# Reading a Binder for the Nitrite Reductase Small Subunit, Mutation by Mutation

Our target today is the small subunit of nitrite reductase [NAD(P)H] from Pseudomonadota, part of an enzyme that reduces nitrite to ammonium. The binder is a small helical protein of 94 residues.

Target sequence: MSVTPSEWIAVCELGDIPPLGARVVTRPAGAPIALFRTASDTVFALLDRCPHKGGPLSQGIVHGEQVACPLHGFNIAFESGRALPPDDGCATVFRVKREGDAVLLDRAEFATLGVDAAPQPVAFVAPGAAA

Starting binder sequence: SITEKLIEINKKMLEIDKEIYKLIPYEIFRKFNFAELMKKYPKPGYPGFYEALREIIDEFKEKNPDEEINKKVDELYKELIFYRKEKIELQKLQ

Here is the predicted structure of the unmutated complex.
């Protein structure tokens, strides 16, 4: 499956990410990637799409190492992408690292991860499963 | 410090968000596909998120007869916008 070593691409600099905020990175295909900057200048990357209604996590409120979706108060942990209890769901997590001020994403993930999530499928609102 | 001020602003915005969620039933939010709603508003730089939230609030108010709750939701929205603007200005200083 993945026999090729990871290749990293620079997508911005730390200074391009608002502190306690996010920067949106657009892709040729698929939903954008949200880069979050914490109070300690740690950078995390999630698909810019809340798992429940497709809202932009980049517009959420960064606190600690999580982001709160502003529409229904979901707290998504950056490291795991998981919604914190009592909520369910998982946001797609992208590998990210820093080399000095450069912020880098994995090239294979940038090209393919979460790309087929761009359409808003009917399955997002499953019958009989209320959240 | 600027970082401390940003932490405090985000804390206030979280409190405001929580109050809005208490007042607006989740059923109202479920009616909207927020990603599709955002497409009605221009990009880039995300000018449309708060306009989309305004539409959700307006649908709630249209269906809710309690004017005191409706006034409270409007006040909370205005506070949210105020703190968002303060945050953006502080973020420029970093």
């Amino acid at each position: 499956m993945s026999v090729t070593p990871s290749e990293w691409i620079a997508v911005c600099e730390l200074g391009d990410i608002p502190p306690l905020g996010a920067r949106v990175v657009t892709r040729p295909a698929g939903a954008p990637i949200a880069l979050f900057r914490t109070a300690s200048d740690t950078v995390f990357a999630l698909l810019d799409r809340c798992p429940h209604k497709g809202g932009p996590l980049s517009q959420g409120i960064v606190h600690g190492e999580q982001v709160a979706c502003p529409l229904h108060g979901f707290n998504i942990a950056f490291e795991s992408g998981r919604a914190l209890p009592p909520d369910d769901g998982c946001a797609t997590v992208f590998r990210v690292k820093r080399e000095g001020d450069a912020v880098l994403l994995d090239r294979a993930e940038f090209a393919t991860l979460g790309v087929d999530a761009a359409p808003q499928p009917v399955a997002f609102v499953a019958p009989g499963a209320a959240a | 410090s600027i970082t401390e001020k940003l932490i405090e602003i985000n804390k206030k915005m979280l409190e405001i968000d929580k109050e809005i969620y208490k007042l607006i039933p989740y059923e109202i939010f479920r009616k909207f596909n927020f990603a599709e709603l955002m497409k009605k508003y221009p990009k880039p730089g995300y000018p449309g998120f708060y306009e989309a939230l305004r539409e959700i609030i307006d649908e709630f108010k249209e269906k809710n007869p309690d004017e005191e709750i409706n006034k409270k939701v409007d006040e909370l929205y205005k506070e949210l916008i105020f703190y968002r603007k303060e945050k953006i200005e502080l973020q420029k200083l970093q």

Everything here, structures and binding changes alike, is a computer model's prediction; nothing was measured.

Let's look at the site. The target offers a mostly greasy surface: Leu20, Ile61, His63, Pro70, Leu71 and His72, with a loop from Lys53 to Pro56 alongside. In the starting model, the binder's helix 1 does much of the work. Its Leu6, Ile7, Met13 and Leu14 cover Leu20 and Ile61, while its Asn10 side chain hydrogen-bonds to the backbone of Leu20 and Val62. Further along, the binder's Tyr21 lies over Pro70 to Gly73. Tyr26 on helix 2, Phe34 on helix 3 and Phe49 on helix 4 fill in around it.

Each candidate changes the incumbent, meaning the best design so far. A candidate predicted to bind better becomes the new incumbent; otherwise the old one stays.

## Candidate 1: Y26L

So here's the deal with the Y26L variant: it is predicted to bind the target worse. In the incumbent, binder Tyr26 rests against target His72 and Ala131. Leu26 still reaches His72 but loses Ala131. Leucine is smaller and has no aromatic ring, which probably leaves this patch less well covered. The starting design remains the incumbent.

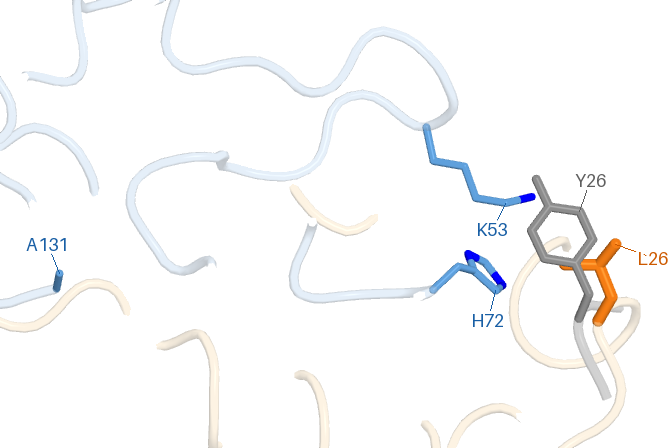
Y26L on the binder, near target residues Lys53, His72 and Ala131; the old side chain is gray, the new one orange and the target blue. Each close-up shows one of several predicted models, with close polar atoms joined by dashes; a bond that most other predictions lack is treated as absent in the text.

## Candidate 2: L14P + D17Y + Y21I

Summary for L14P + D17Y + Y21I: a large predicted setback. All three mutations sit on helix 1. Leu14 covers Ile61 and His63, Asp17 sits against Pro70, and Tyr21 hydrogen-bonds to the backbone of Pro70, Leu71 and His72. For the mutant, the model finds no binding arrangement it trusts. Proline commonly disrupts helices, so it may contribute, but the three changes can't be separated here. The incumbent is unchanged.

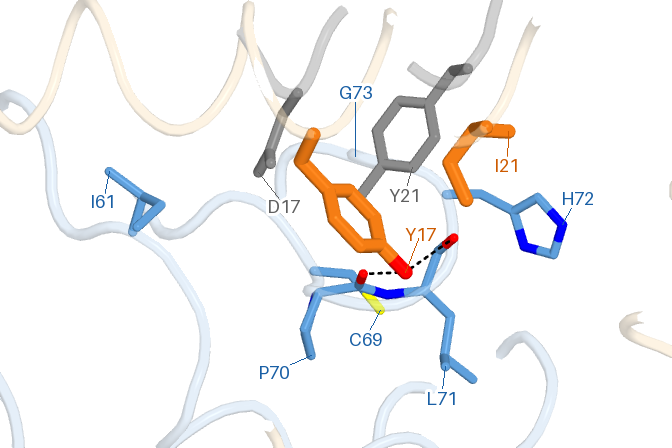
Y21I and D17Y, near target residues Ile61, Cys69, Pro70, Leu71, His72 and Gly73.

## Candidate 3: L14M

The L14M variant of this binder is, by prediction, a far weaker binder than the incumbent. This one is a single mutation, so the result belongs to position 14. Leu14 sits against target Ile61 and His63; with methionine there, the modelled complex is no longer reliable. Both residues are hydrophobic, so greasiness alone isn't enough. Perhaps methionine's longer, more flexible chain fits poorly. We keep the starting design.

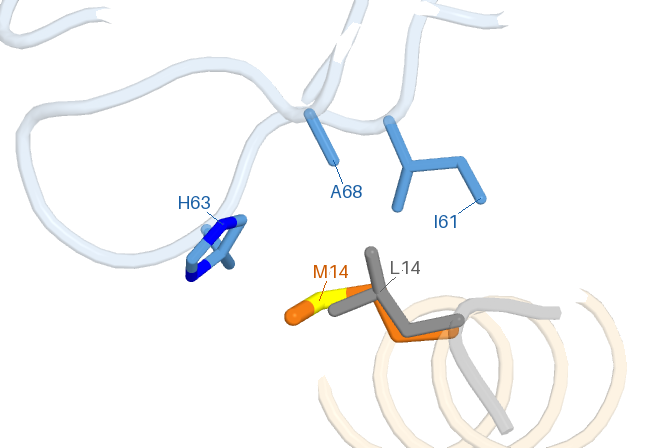
L14M, near target residues Ile61, His63 and Ala68.

## Candidate 4: Y21E + L53I

So here's the deal with the Y21E + L53I variant: it is predicted to bind the target far worse. Tyr21 brings an aromatic ring and hydrogen bonds to the Pro70–His72 stretch, while Leu53, on helix 4, has no lasting contact in the incumbent. The mutant gives no dependable pose. A negative charge in place of the ring probably suits this greasy strip badly, though L53I was changed alongside it. The incumbent holds.

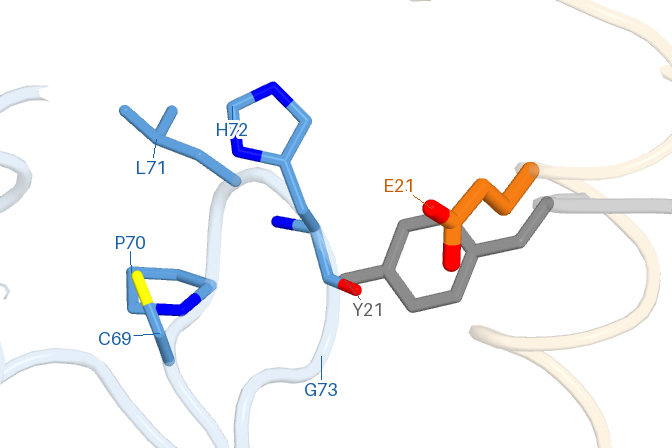
Y21E, near target residues Cys69, Pro70, Leu71, His72 and Gly73.

## Candidate 5: Y46L + F49Y

Summary for Y46L + F49Y: a predicted setback. Tyr46, in a loop, only brushes target Gln59, and Leu46 loses even that. Tyr49 keeps Phe49's contacts with Gln59 and Pro70 and adds Leu71. Elsewhere, Tyr21 gives up its hydrogen bond to the Leu71 backbone. That loss may matter, but the contacts don't settle which mutation is responsible. The starting design carries on.

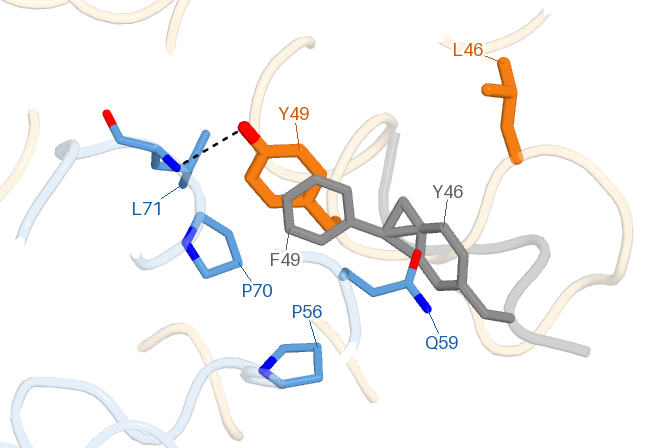
F49Y and Y46L, near target residues Pro56, Gln59, Pro70 and Leu71.

## Candidate 6: A35V

The A35V variant of this binder is predicted to be a weaker binder than the incumbent. Ala35, on helix 3, nestles against target Gly54. Val35 loses that contact and merely grazes Gln120 instead. The likely reason is size: valine is bulkier than alanine, and the space beside Gly54 appears to favor something small. The incumbent stays in place.

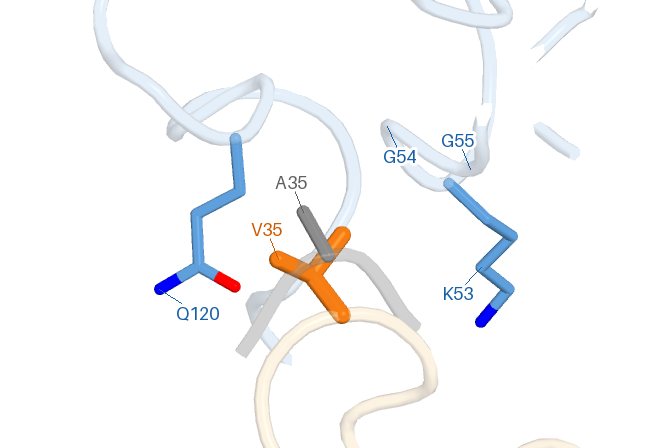
A35V, near target residues Lys53, Gly54, Gly55 and Gln120.

## Candidate 7: Y21H + Y46N + F49Q

So here's the deal with the Y21H + Y46N + F49Q variant: it is predicted to bind the target about the same. His21 keeps Leu71 and His72 but loses Pro70 and Gly73, along with two of Tyr21's backbone hydrogen bonds. Gln49 keeps Gln59 and Pro70, and its side chain hydrogen-bonds to the Gln59 backbone. Asn46 touches Phe124 lightly. The binder also shifts, bringing Leu53 and Ile56 onto Leu71. Gains and losses may simply offset. With no improvement, the incumbent remains.

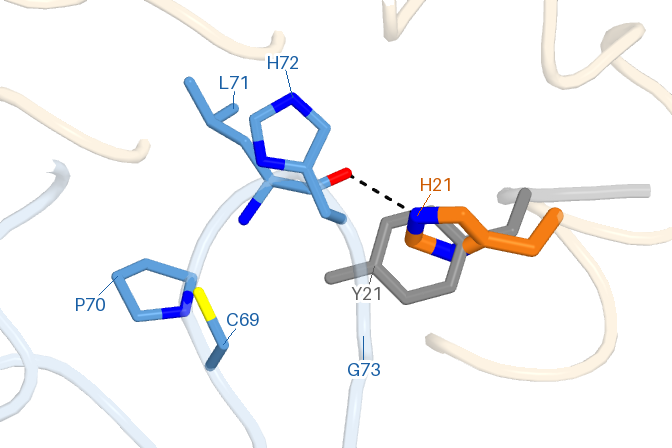
Y21H, near target residues Cys69, Pro70, Leu71, His72 and Gly73.

## Candidate 8: Y26W + R30M

Summary for Y26W + R30M: a large predicted setback. Tyr26 sits against His72 and Ala131, and Arg30, also on helix 2, just reaches Lys53. After the mutations, the model can't place the binder with confidence. Tryptophan is larger than tyrosine and may not fit, but R30M changes the same helix, so the blame stays shared. We go on with the starting design.

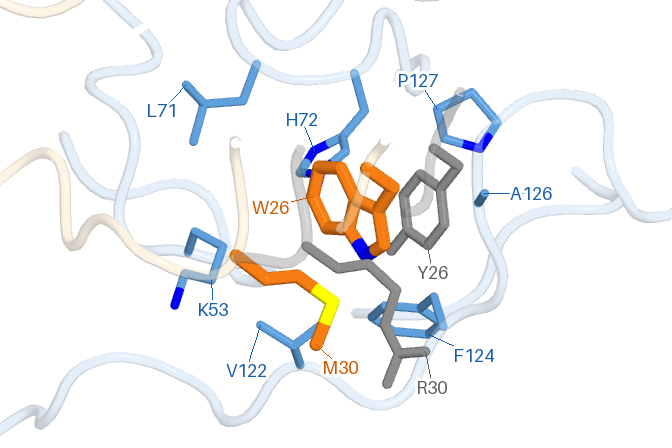
Y26W and R30M, near target residues including Lys53, Leu71, His72 and Phe124.

## Candidate 9: R30K + F32Y

The R30K + F32Y variant of this binder is predicted to be no different from the incumbent in binding. Lys30 touches target Lys53 as faintly as Arg30 did. Phe32, in the loop after helix 2, loses its own faint touch on Lys53 when it becomes tyrosine. R30K keeps the positive charge, so little changes in the chemistry facing Lys53. The incumbent is still the starting design.

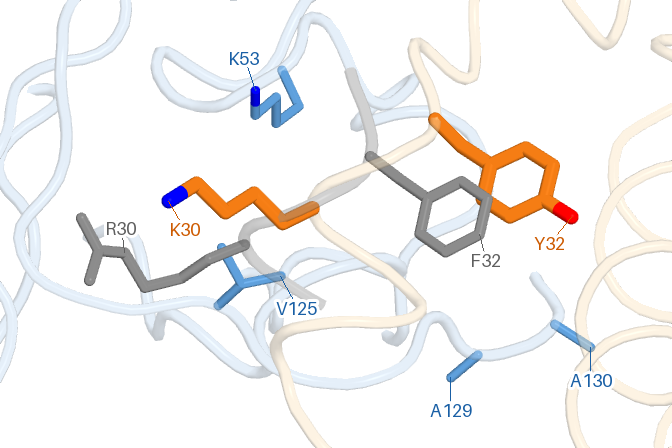
R30K and F32Y, near target residues Lys53, Val125, Ala129 and Ala130.

## Candidate 10: R30E + R54K

So here's the deal with the R30E + R54K variant: it is predicted to bind the target better. Arg30 faces target Lys53, positive against positive. Glu30 reverses the charge and forms a salt bridge with that lysine, a plausible source of the gain. Position 54, on helix 4, has no steady target contact before or after, though its share isn't tested separately. This candidate becomes the new incumbent, carrying both mutations.

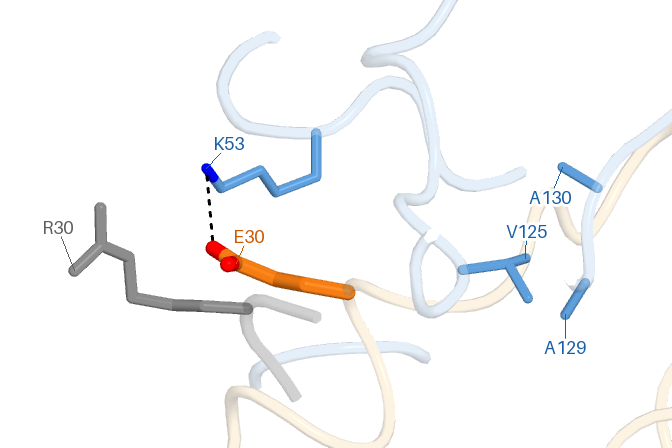
R30E, near target residues Lys53, Val125, Ala129 and Ala130.

## Candidate 11: K43R + G48S + I81L

Summary for K43R + G48S + I81L: a predicted improvement. Positions 43 and 81 make no steady target contact before or after, and Ser48 only skims Gln59. The pose shifts: Phe49's backbone gains a hydrogen bond to Gln59, while Glu30 loses its salt bridge with Lys53, and Tyr26 and Pro47 lose contacts too. The contacts don't clearly explain the gain, and none of the three mutations can claim it. All three are carried forward in the new incumbent.

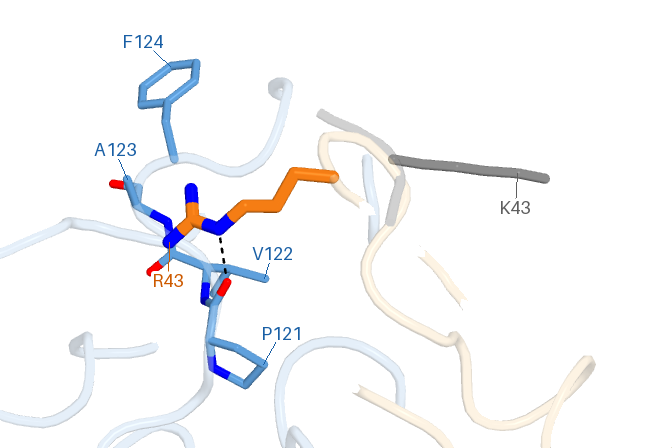
K43R, with the old binder laid onto the new pose, near target residues Pro121, Val122, Ala123 and Phe124.

## Candidate 12: N10I

The N10I variant of this binder is predicted to be no different from the incumbent in binding. Asn10's side chain hydrogen-bonds to the backbone of Leu20 and Val62. Ile10 gives that up and instead lies against Leu20, Ile61 and His63. Greasy contact probably compensates for the lost polar contact. Around it, Thr3 and Ile7 lose contacts while Tyr50 and Gln91 gain some. The incumbent keeps Asn10.

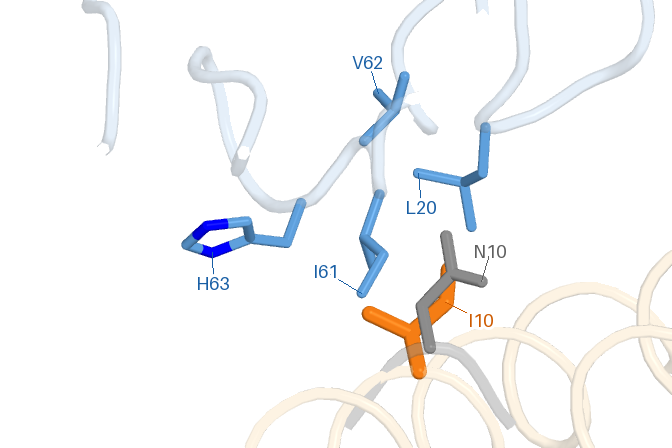
N10I, near target residues Leu20, Ile61, Val62 and His63.

## Candidate 13: I56R

So here's the deal with the I56R variant: it is predicted to bind the target far worse. Ile56, on helix 4, has only a light touch on target Leu71, and so does Arg56. The contact list therefore doesn't account for so large a drop. One possibility is that a long, charged side chain is unwelcome beside a hydrophobic leucine. Ile56 stays in the incumbent.

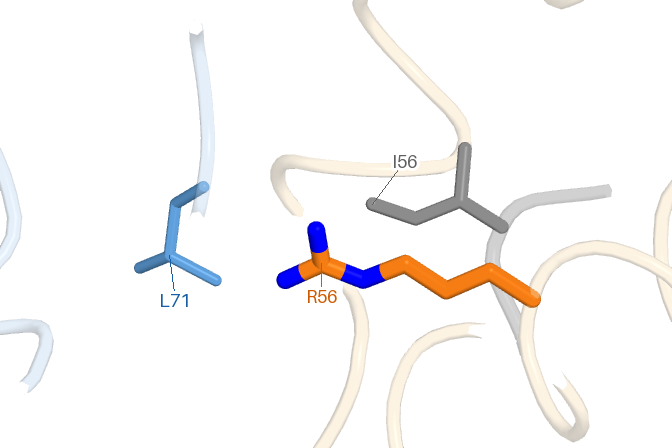
I56R, near target residue Leu71.

## Candidate 14: F49S

Summary for F49S: a large predicted setback. In the incumbent, Phe49 spans Gly55, Pro56, Gln59, Cys69, Pro70 and Leu71. Ser49 has no lasting contact with any of them, the binder shifts, and Ile7 also loses Ala39. Serine is small and polar, so it probably can't fill the space a phenylalanine ring occupies. The mutation is isolated, so position 49 clearly matters to the model. The incumbent retains Phe49.

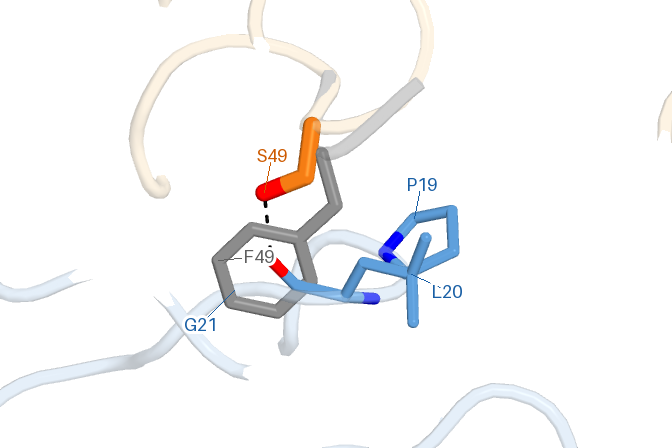
F49S, with the old binder laid onto the new pose, near target residues Pro19, Leu20 and Gly21.

## Candidate 15: D17E + F34L

The D17E + F34L variant of this binder is predicted to be a far weaker binder than the incumbent. Phe34 sits against Gly55, Pro56 and Leu71; Leu34 leaves them for a passing touch on Phe124. Glu17 swaps slight contact with Pro70 and Gly73 for slight contact with Ile61. The pose shifts, and Tyr21 loses His72. Losing Phe34's aromatic bulk is a likely factor, but D17E came with it. The incumbent is unchanged.

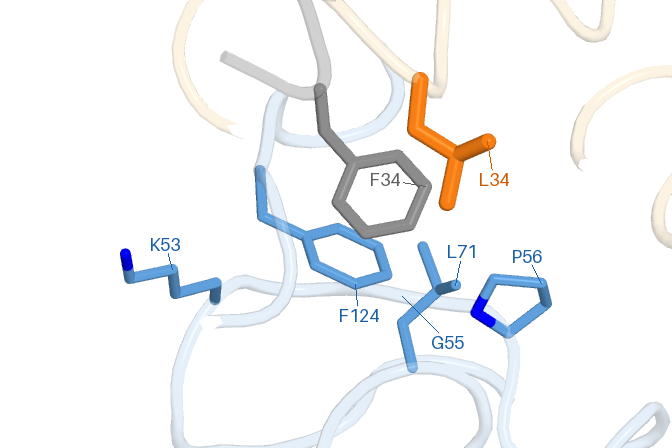
F34L, near target residues Lys53, Gly55, Pro56, Leu71 and Phe124.

## Candidate 16: M13T + Y50L + K87H

So here's the deal with the M13T + Y50L + K87H variant: it is predicted to bind the target far worse. Met13 skims Ile61, Tyr50 lightly touches Gln59 and Ala131, and Lys87, on helix 5, rests against Ala131. With all three replaced, no believable pose emerges. M13T and Y50L both trim hydrophobic bulk, which may hurt, but nothing here separates the three. The incumbent keeps Met13, Tyr50 and Lys87.

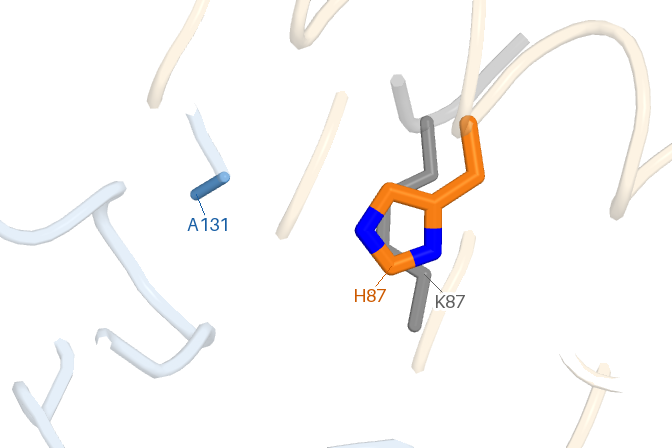
K87H, near target residue Ala131.

## Candidate 17: E51D

Summary for E51D: a predicted improvement. Position 51, on helix 4, has no steady target contact with either residue, and both carry a negative charge. Yet nearby contacts fill in: Phe34 meets Gly54, Tyr50 meets Pro70, and Leu53 meets Leu71. Perhaps the shorter side chain lets helix 4 settle slightly differently, but the contacts don't show how. E51D is carried forward in the new incumbent.

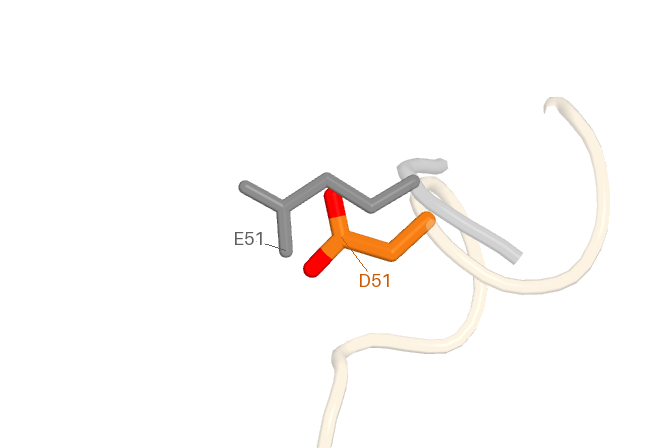
E51D, with no target residue close enough to be drawn.

## Candidate 18: F29S + P44W

The F29S + P44W variant of this binder is predicted to be a weaker binder than the incumbent. Phe29, on helix 2, covers Leu71 and His72; Ser29 keeps only His72. Trp44 loses Pro44's faint touch on Ala123. Phe34, Ala52 and Leu53 also lose contacts, while Tyr21 gains Pro70. Serine's small size probably exposes Leu71, though P44W may contribute. The incumbent stands.

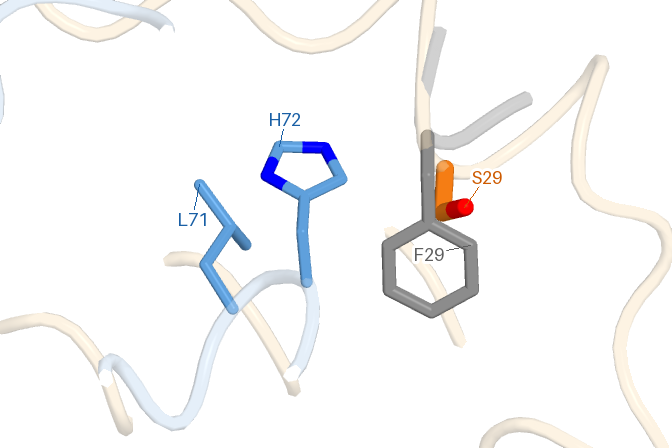
F29S, near target residues Leu71 and His72.

## Where we end up

The best design is the E51D candidate, which carries R30E, R54K, K43R, G48S, I81L and E51D together. It is predicted to bind far better than the start.

Final binder sequence: SITEKLIEINKKMLEIDKEIYKLIPYEIFEKFNFAELMKKYPRPGYPSFYDALKEIIDEFKEKNPDEEINKKVDELYKELLFYRKEKIELQKLQ

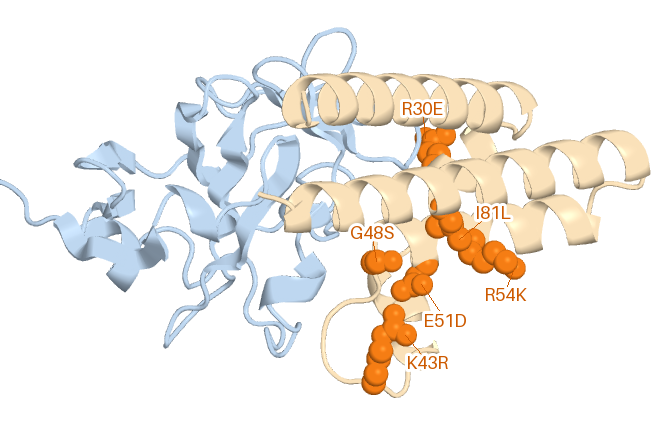
The whole final complex, with the target in pale blue, the binder in pale orange, and side chains that differ from the start as orange spheres.

## What this target wants from a binder

The predictions favor a broad hydrophobic face with a few well-placed polar groups. Phe49 is the clearest anchor, reaching from the Cys50–Pro56 loop to Leu71. Serine there is predicted to be very costly; tyrosine and glutamine keep contact, but were only tried alongside other mutations.

On helix 1, keep Leu14, since even methionine is strongly disfavored. Position 10 is more forgiving: asparagine and isoleucine come out about equal. At position 21, tyrosine looks sensible against Leu71 and His72, and glutamate looks risky, though no mutation there was tested alone.

On helix 2, favor Tyr26 over leucine against His72. Phe29 seems useful over Leu71, with some doubt because P44W came with its replacement. Near Lys53, an acid at position 30 looks better than a base, but the salt bridge doesn't persist: in the final model, Glu30 meets Lys53 through a backbone hydrogen bond.

Beside the Gly54–Pro56 loop, keep position 35 small, and probably keep Phe34 aromatic. Near Leu71, avoid arginine at position 56. Finally, don't ignore residues away from the target: E51D alone is predicted to help without touching it.